Student: The target is a DUF4136 domain-containing protein from Gammaproteobacteria.

Target sequence: MTRLFVPALALLSLVGCSSPAKQAVQIAPEASSAQYQSFSVAPIRAPGHRLDLEQRFTTAVVRALQAKGYELQQNADMQVIYALGLSKESGVELKPVQVAGATYTQTLTTEEERARLALRILDSRSKAVLFQVAISRQLHNPDMSQERFDQGVAKLLADFPARR

Starting minibinder: MDFDEEELEMMLALALGSLGEIEDFFRRFRERGDDDADSFLEFMREYFKNNLSDFFEFLYEIFRERLRSRQ

Predicted starting complex, target first:
Amino acid sequence: MTRLFVPALALLSLVGCSSPAKQAVQIAPEASSAQYQSFSVAPIRAPGHRLDLEQRFTTAVVRALQAKGYELQQNADMQVIYALGLSKESGVELKPVQVAGATYTQTLTTEEERARLALRILDSRSKAVLFQVAISRQLHNPDMSQERFDQGVAKLLADFPARR
Amino acid sequence: MDFDEEELEMMLALALGSLGEIEDFFRRFRERGDDDADSFLEFMREYFKNNLSDFFEFLYEIFRERLRSRQ
């Protein structure tokens, strides 16, 4: 009648790390309330703002919420507030090199592009957060077409409830 | 400060989760007595000192650009 104890090391199978973008999504239970019928979209301009990207992202948000049954209005029940920015950041890379049969570490600086998005859906009166997502990721050959924005925003908002 | 408080309120809505928190932010800022852009940005750093992150740094850059570029 001795209890069998399994070693905890089996739990270190550190597999299945989800994408950082998906881990940032949060939805309030109140978001499914029938009081929310309409929305507005308010972009906040970030450093390096591009009007074409703002237009594409706003269009994608409108399409995603309309597909869920919500109505676009100026004085709406919900307000979508977002900031989208692209920036270049310096990075550091450590590279082993050999000189005269000895190995040394060489520091290299690199330049990376990074996309950052902050988005919230708020109750327009109380500013209570119904939905939020924050994304920061390195870009590799970004496709900035309207189609990709539509697909990406639809995925970001996939779990936001349909209008009741 | 020569900025529209309504615009700043909307920008703060990216970081704060209620109207009460936004009003608390402005009340505390006004208690400091300074009203220039650098004072506002310094206060933002103090107010969010326990929530510093890549997300906060993004918001800080937005505020810095908007407050210093002014219309």
């Amino acid at each position: 009648m001795t209890r069998l104890f399994v070693p905890a090391l089996a739990l270190l199978s550190l597999v299945g790390c989800s994408s950082p973008a998906k881990q940032a999504v949060q939805i309030a239970p109140e978001a499914s309330s029938a009081q929310y019928q309409s929305f507005s979209v308010a972009p906040i301009r970030a450093p390096g703002h591009r009007l074409d990207l703002e237009q594409r992202f706003t269009t994608a948000v409108v399409r995603a919420l309309q597909a869920k049954g919500y109505e676009l209005q100026q004085n709406a029940d919900m307000q979508v507030i977002y900031a989208l920015g692209l920036s270049k950041e310096s990075g550091v890379e450590l590279k082993p090199v050999q000189v005269a049969g000895a190995t040394y570490t060489q520091t290299l600086t690199t330049e990376e592009e990074r996309a950052r998005l902050a988005l919230r859906i708020l109750d327009s009166r109380s500013k209570a957060v119904l939905f939020q997502v924050a994304i920061s990721r390195q870009l590799h050959n970004p496709d900035m077409s309207q189609e990709r924005f539509d697909q990406g925003v639809a995925k970001l908002l996939a779990d936001f409830p349909a209008r009741r | 400060m020569d900025f529209d408080e309504e615009e700043l309120e909307m920008m703060l809505a990216l970081a704060l989760g209620s109207l009460g928190e936004i009003e608390d932010f402005f009340r505390r800022f006004r208690e400091r007595g300074d009203d220039d852009a650098d004072s506002f940005l310094e206060f933002m750093r103090e107010y969010f000192k326990n929530n510093l992150s890549d997300f906060f740094e993004f918001l800080y850059e937005i505020f810095r650009e908007r407050l210093r570029s002014r219309q």

All structures and binding outcomes here are computed predictions, not measurements.

Is E65Y in the binder a neutral change as far as binding goes?

Tutor: No, it's predicted to be beneficial. In the binder's fourth helix, E65 rests against target P47, while tyrosine covers both A46 and P47. An aromatic ring plausibly suits these nonpolar loop residues better than a carboxylate does. This candidate becomes the incumbent, the best design so far and the basis for further substitutions.

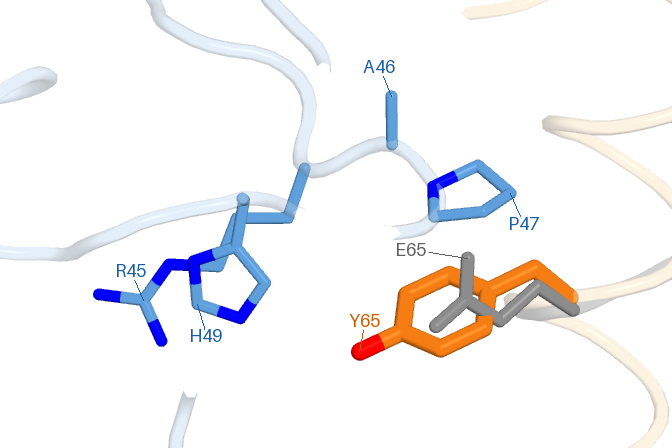
E65Y near target R45, A46, P47 and H49, with the old side chain in gray overlaid on the new pose, the new one in orange and target residues in blue. Here and below, any dashes link polar atoms that lie close in one sampled model; a bond that most other predictions lack is treated as absent in the text.

Student: Tag the candidate with M10L, S53G and L59I as better, worse or a tie.

Tutor: Better, by prediction, so all three stay. In the first helix, L10 keeps methionine's contacts with target I44 and I81 but loses A42. Loop position 53 has no lasting contact either way, and I59 in the fourth helix newly grazes target A118. These small shifts don't explain the gain or single out a substitution.

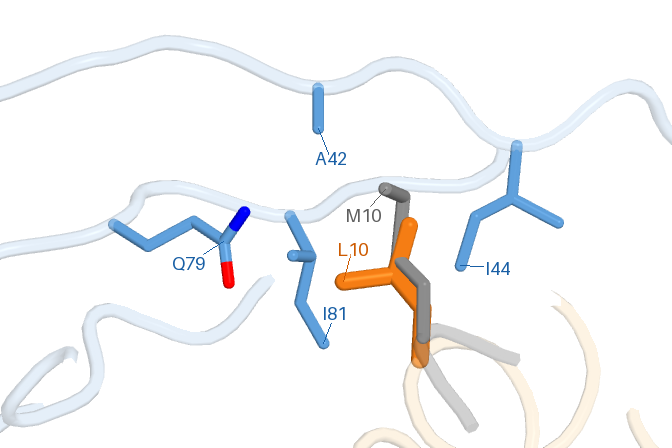
M10L beside target A42, I44, Q79 and I81.

Student: Describe the change in predicted affinity resulting from R66Q.

Tutor: Predicted affinity falls sharply, and the incumbent stands. R66, in the fourth helix, only brushes target I44 and R45, yet with glutamine the binder has no reliable placement on the target. Such light contacts don't account for so large a loss.

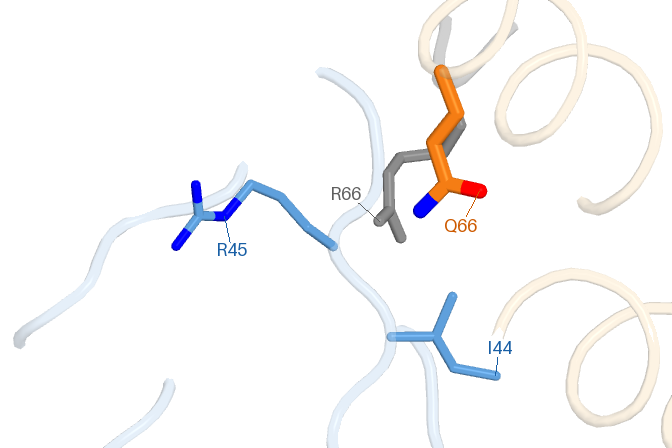
R66Q overlaid on the earlier pose, near target I44 and R45.

Student: Tell me whether L10M, G53S and Y65E together affect binding.

Tutor: They don't appear to: predicted binding is about the same, so the incumbent stays. Either residue at 10 meets target I44 and I81, and 53 remains out of contact. E65 keeps target P47 but gives up the tyrosine's contacts with R45 and A46. This candidate is the starting design plus L59I alone, which suggests that I59 is useful and that Y65 is dispensable in this combination.

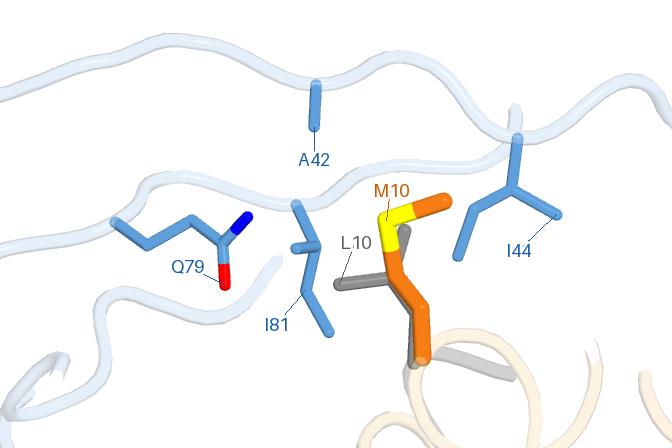
L10M beside target A42, I44, Q79 and I81.

Student: Up, down, or flat: binding after L19N, F55T and E61V?

Tutor: Far down in the prediction, with no credible bound arrangement, so none is kept. In the incumbent's second helix, L19 makes a backbone-to-backbone hydrogen bond with target S126 and leans on K127. In the fourth, F55 covers target A118 and A134, and E61 skims P47. Making two hydrophobic contact residues polar may be the cost, but the three effects can't be separated.

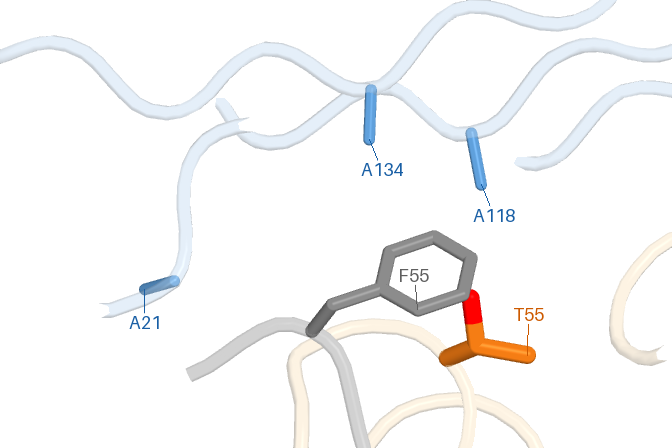
F55T overlaid on the earlier pose, near target A21, A118 and A134.

Student: Is the combination of A15P, G17N and F55E neutral?

Tutor: No, it's predicted to be highly detrimental, and it is dropped. Binder A15 in the first helix and G17 in the following loop lightly touch target R120, with G17 also near K127 through V129, while F55 lies on A118 and A134. The candidate can't be placed with confidence. Proline might distort the helix end, or glutamate might sit poorly in the ring's place, but neither is isolated here.

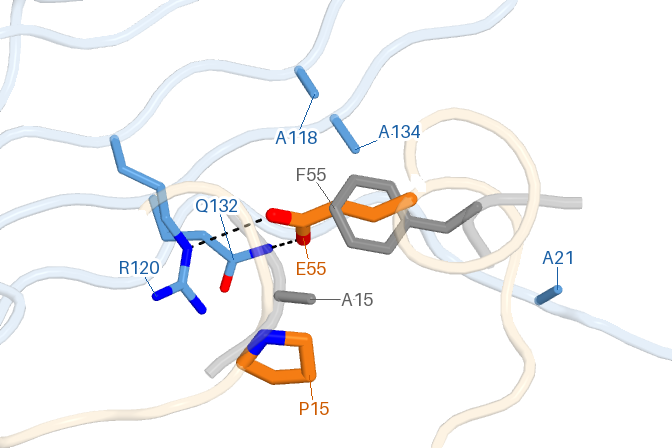
F55E and A15P with target A118, R120, Q132 and A134.

Student: Better, worse or a tie for L19E, I62V and F63I?

Tutor: Much worse, as modelled, so the incumbent holds. E19 preserves the backbone bond to target S126 but loses leucine's packing against K127. In the fourth helix, V62 still meets target A46, and position 63 has no persistent target contact before or after. Less hydrophobic surface at 19 and 62 could matter, as could altered packing within the binder.

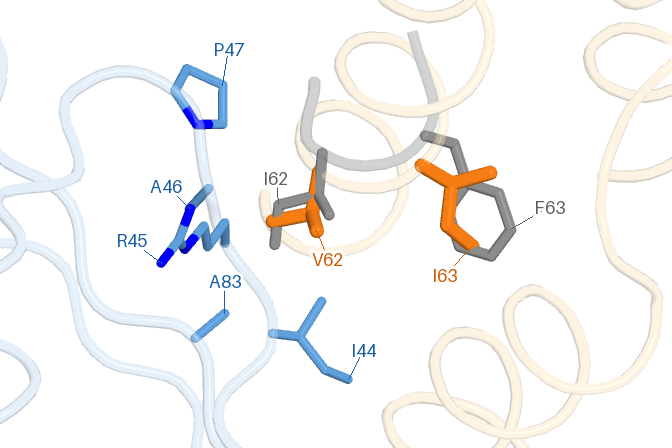
I62V and F63I with target I44, A46, P47 and A83.

Student: What happens to predicted affinity with A15T, E61Y and Y65R?

Tutor: It falls steeply, and the candidate is set aside. Beforehand, binder A15 and E61 just reach target R120 and P47 respectively, and Y65 lies across R45, A46 and P47. Afterward, no dependable complex emerges. Arginine near target R45 could be repelled, and threonine favors helices less than alanine does, though both explanations are conjecture.

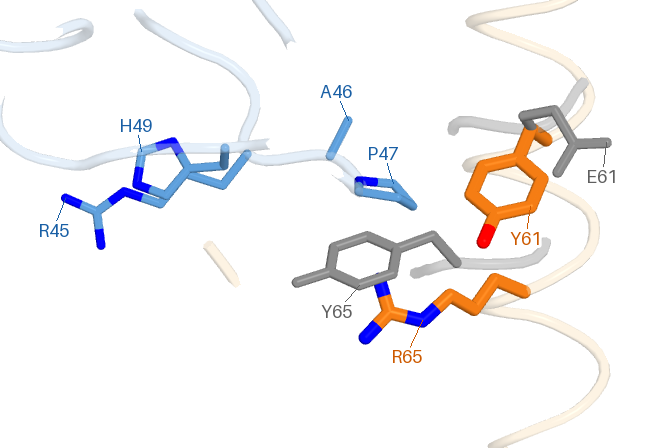
Y65R and E61Y near target R45, A46, P47 and H49.

Student: Does L16A affect how the binder binds the target?

Tutor: It seems to: predicted binding improves, making this the incumbent. Loop residue 16 hydrogen-bonds to target R120 through its backbone, which alanine does just as leucine did. Elsewhere, binder L10 gains target A42, while M11 loses I44 and L14 loses A118. That exchange doesn't clearly explain the gain, but a smaller side chain may let the loop settle more comfortably.

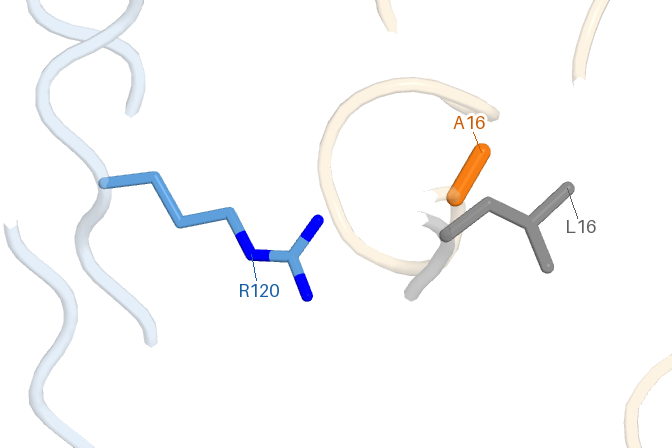
L16A beside target R120.

Student: Is binding up, down, or flat after G17N alone?

Tutor: Flat, in the prediction, so glycine stays. The loop glycine has glancing contacts with target K127, A128 and V129, and asparagine adds only a faint one with R120. The loop apparently has room for a polar side chain here.

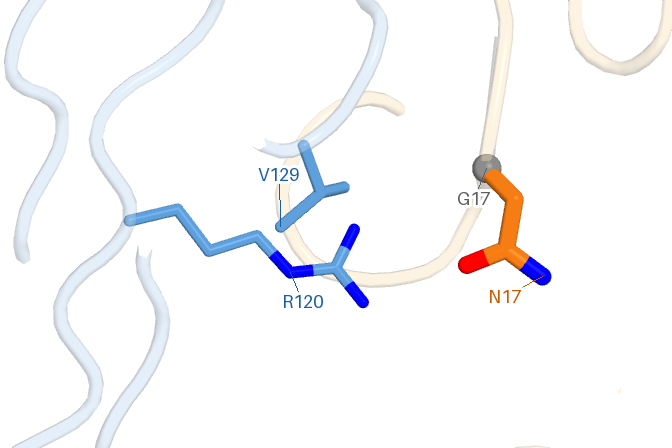
G17N near target R120 and V129.

Student: Is A15Q neutral for binding?

Tutor: No, it's expected to be very detrimental, and alanine is retained. A15 scarcely reaches target R120, yet the glutamine candidate has no convincing docked position. Binder residues 13, 14 and 16 offer backbone hydrogen bonds to R120, so a longer side chain among them may disturb that arrangement. This would also fit the losses in the candidates carrying proline or threonine at 15.

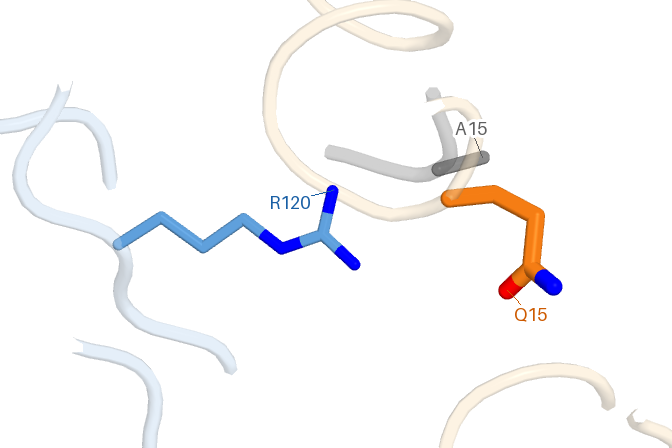
A15Q beside target R120.

Student: How would you tag F55E, I62S and Y65H: better, worse or tie?

Tutor: Worse by a wide predicted margin, and none carries forward. The incumbent's F55 sits against target A134, I135 and S136, I62 against A46, and Y65 against A46 and P47. The candidate's placement is too uncertain to assign contacts. Making three packing residues on one helix more polar probably removes too much nonpolar surface at once.

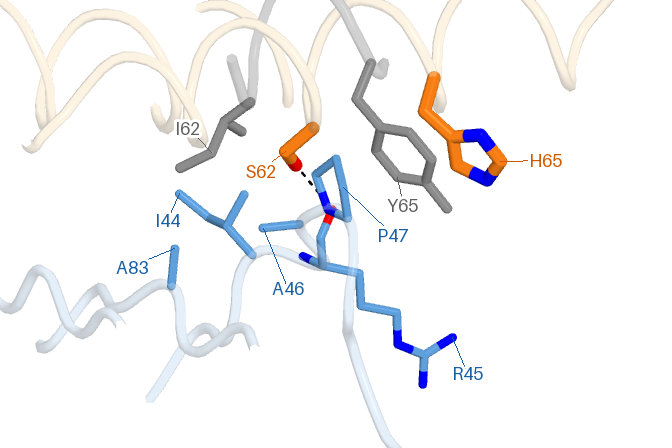
I62S and Y65H with target I44, R45, A46 and P47.

Student: Describe the change in predicted affinity from G17N, F55E and R70A.

Tutor: Predicted affinity rises, and all three enter the incumbent. E55 still contacts target A134 and trades the ring's packing on I135 and S136 for a hydrogen bond to Q132. N17 adds light touches on target R3 and R120, while position 70, late in the fourth helix, has no stable contact either way. The new bond is a plausible contributor, since G17N alone ties, but the credit belongs to the set. Evidently the earlier losses involving F55E don't mean that 55 must be hydrophobic.

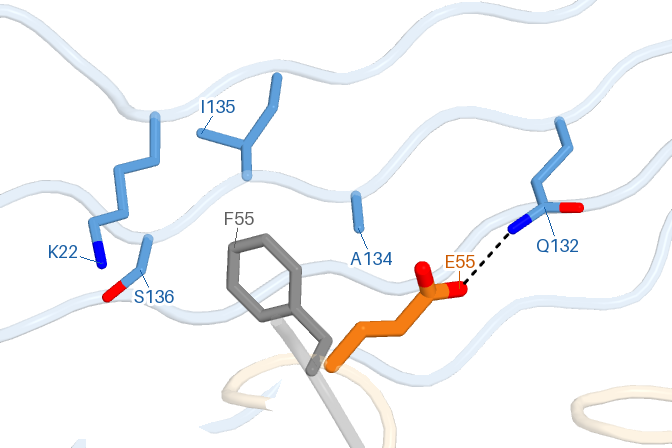
F55E with target K22, Q132, A134, I135 and S136.

Student: Tell me whether I62V by itself affects binding.

Tutor: It seems to: modelled binding weakens, so isoleucine stays. Both residues press on target A46, and binder Y65 even gains contact with R45. Valine is one carbon smaller, so it probably fills the space beside the small target alanine less snugly.

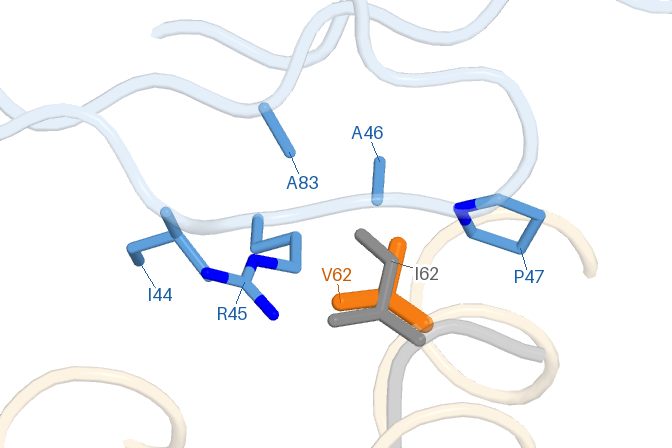
I62V near target I44, A46, P47 and A83.

Student: Up, down, or flat with A16D?

Tutor: Down, and the predicted drop is large, so A16 remains. Its backbone hydrogen-bonds to target R120, whereas the aspartate candidate yields no trustworthy complex. An acid near arginine may look attractive, but leucine and alanine both make this bond without a charge. Aspartate might reshape the loop or be costly to strip of water.

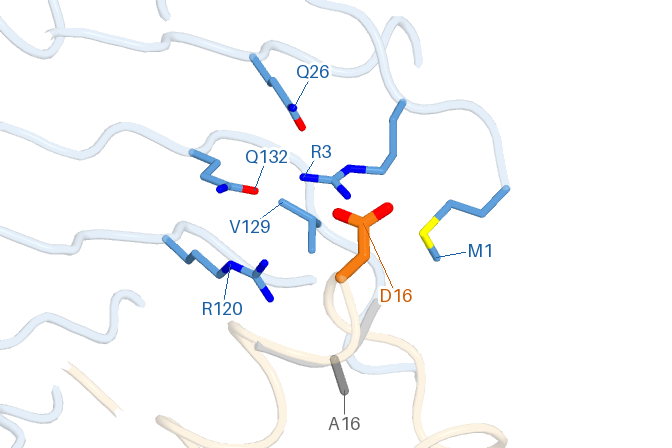
A16D overlaid on the earlier pose, near target R3, R120, V129 and Q132.

Student: Are F58Q, E61I and I62F neutral as a group?

Tutor: No, they're predicted to be severely detrimental, and the incumbent is unchanged. In the fourth helix, F58 nestles among target A46, A83, R116, L117 and A118, E61 forms a salt bridge with R116, and I62 meets A46. The candidate has no well-defined binding mode. Losing the ring, losing the charge pair and crowding position 62 could each contribute.

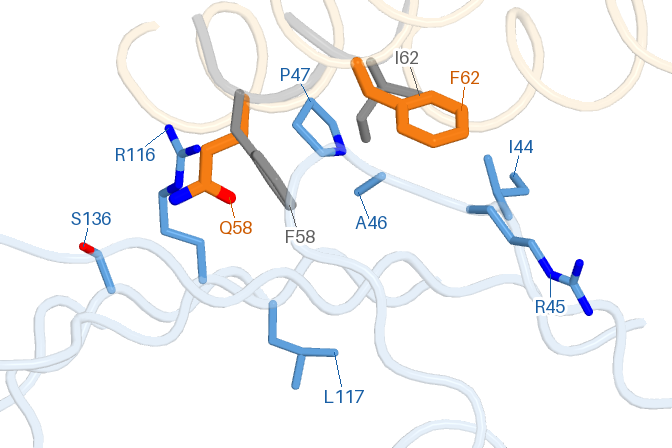
F58Q and I62F overlaid on the earlier pose, near target A46, P47, R116 and L117.

Student: Better, worse or tie for S39A, E42D and D54E?

Tutor: A predicted tie, so they aren't adopted. Positions 39 and 42, in the third helix, make no sustained target contact in either form. In the fourth, D54 has a salt bridge with target K22, while the longer E54 merely grazes S136. That bridge therefore looks dispensable, unless the other substitutions compensate.

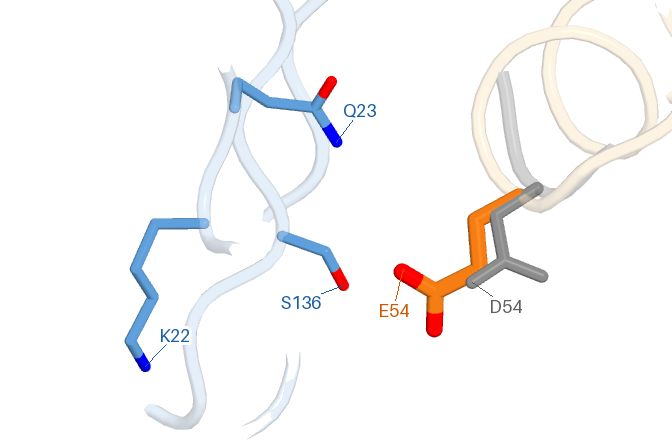
D54E near target K22, Q23 and S136.

Student: How does predicted affinity respond to A13S, L14V and F58K?

Tutor: It falls a long way, and the incumbent stands. Binder A13 and L14 hold target R120 through backbone hydrogen bonds, L14 also lies against I44 and I81, and F58 fills the patch around A83 and A118. No reliable arrangement is found after the substitutions. Lysine would put a charge on a largely nonpolar surface beside target R116, and valine would shorten the reach of 14, though the blame can't be divided.

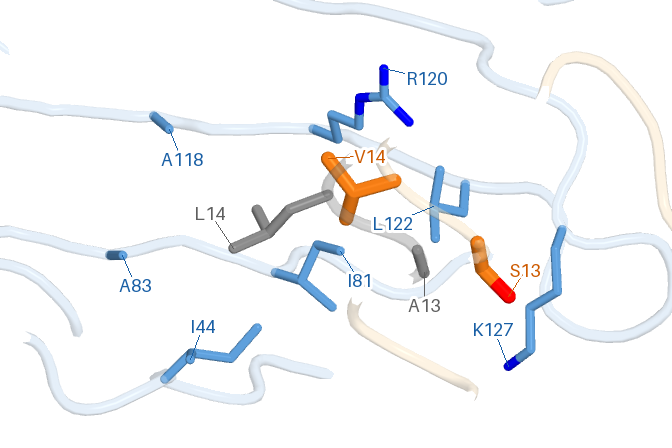
L14V and A13S overlaid on the earlier pose, near target I44, I81, A118 and R120.

Student: Does R66Q affect binding in the present incumbent?

Tutor: It seems to: computed binding weakens, so arginine stays. R66 only skirts target I44 and R45, while Q66 hydrogen-bonds to the R45 backbone. Binder I62 gains target A83 and Y65 gains R45, but E55 loses its bond to Q132. Added contacts need not improve a design. Since glutamine loses in both backgrounds, arginine may help in a way these contacts don't show.

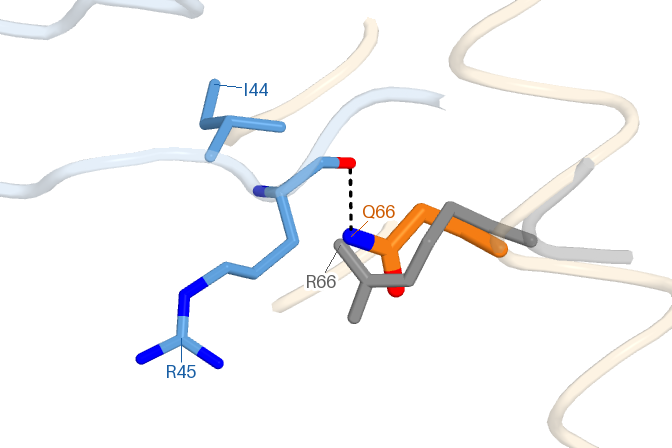
R66Q beside target I44 and R45.

Student: Which design is best overall?

Tutor: The incumbent carrying M10L, L16A, G17N, S53G, F55E, L59I, E65Y and R70A. It is predicted to bind far better than the start, and its interface is modelled with confidence.

Final sequence: MDFDEEELELMLALAANSLGEIEDFFRRFRERGDDDADSFLEFMREYFKNNLGDEFEFIYEIFRYRLRSAQ

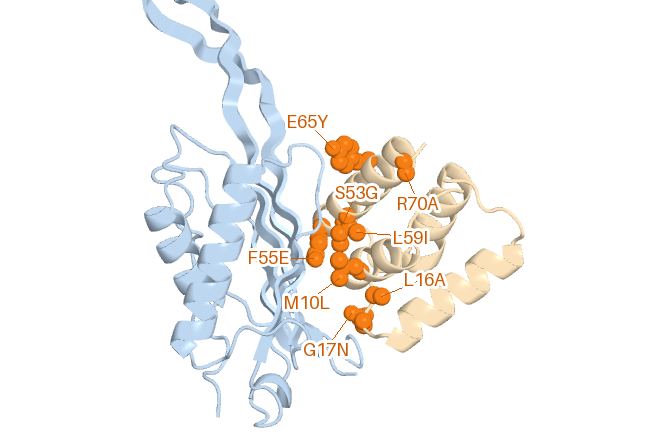
The final complex, with the target in pale blue, the binder in pale orange and side chains that differ from the start as orange spheres.

Student: What does this target want from a binder?

Tutor: The predictions favor hydrophobic packing from two helices. In the binder's first, L10 and L14 cover target A42, I44 and I81. In the fourth, aromatic F58 spans target A46, A83 and R116 through A118, although it is never substituted alone. Isoleucine beats valine at 62 and appears useful at 59. Tyrosine at 65 helps over target A46 and P47, though its benefit depends on context.

Polar contacts surround that packing. The binder's backbone at 13, 14 and 16 holds target R120, with alanine favored at 15 and 16, and L19 bonds to the target S126 backbone while resting on K127. Binder E55 pairs with target Q132, E61 with R116, and D54, apparently less critically, with K22.

The predictions argue against glutamine at 15 or 66, aspartate at 16, a smaller residue at 62, and making several packing residues polar at once.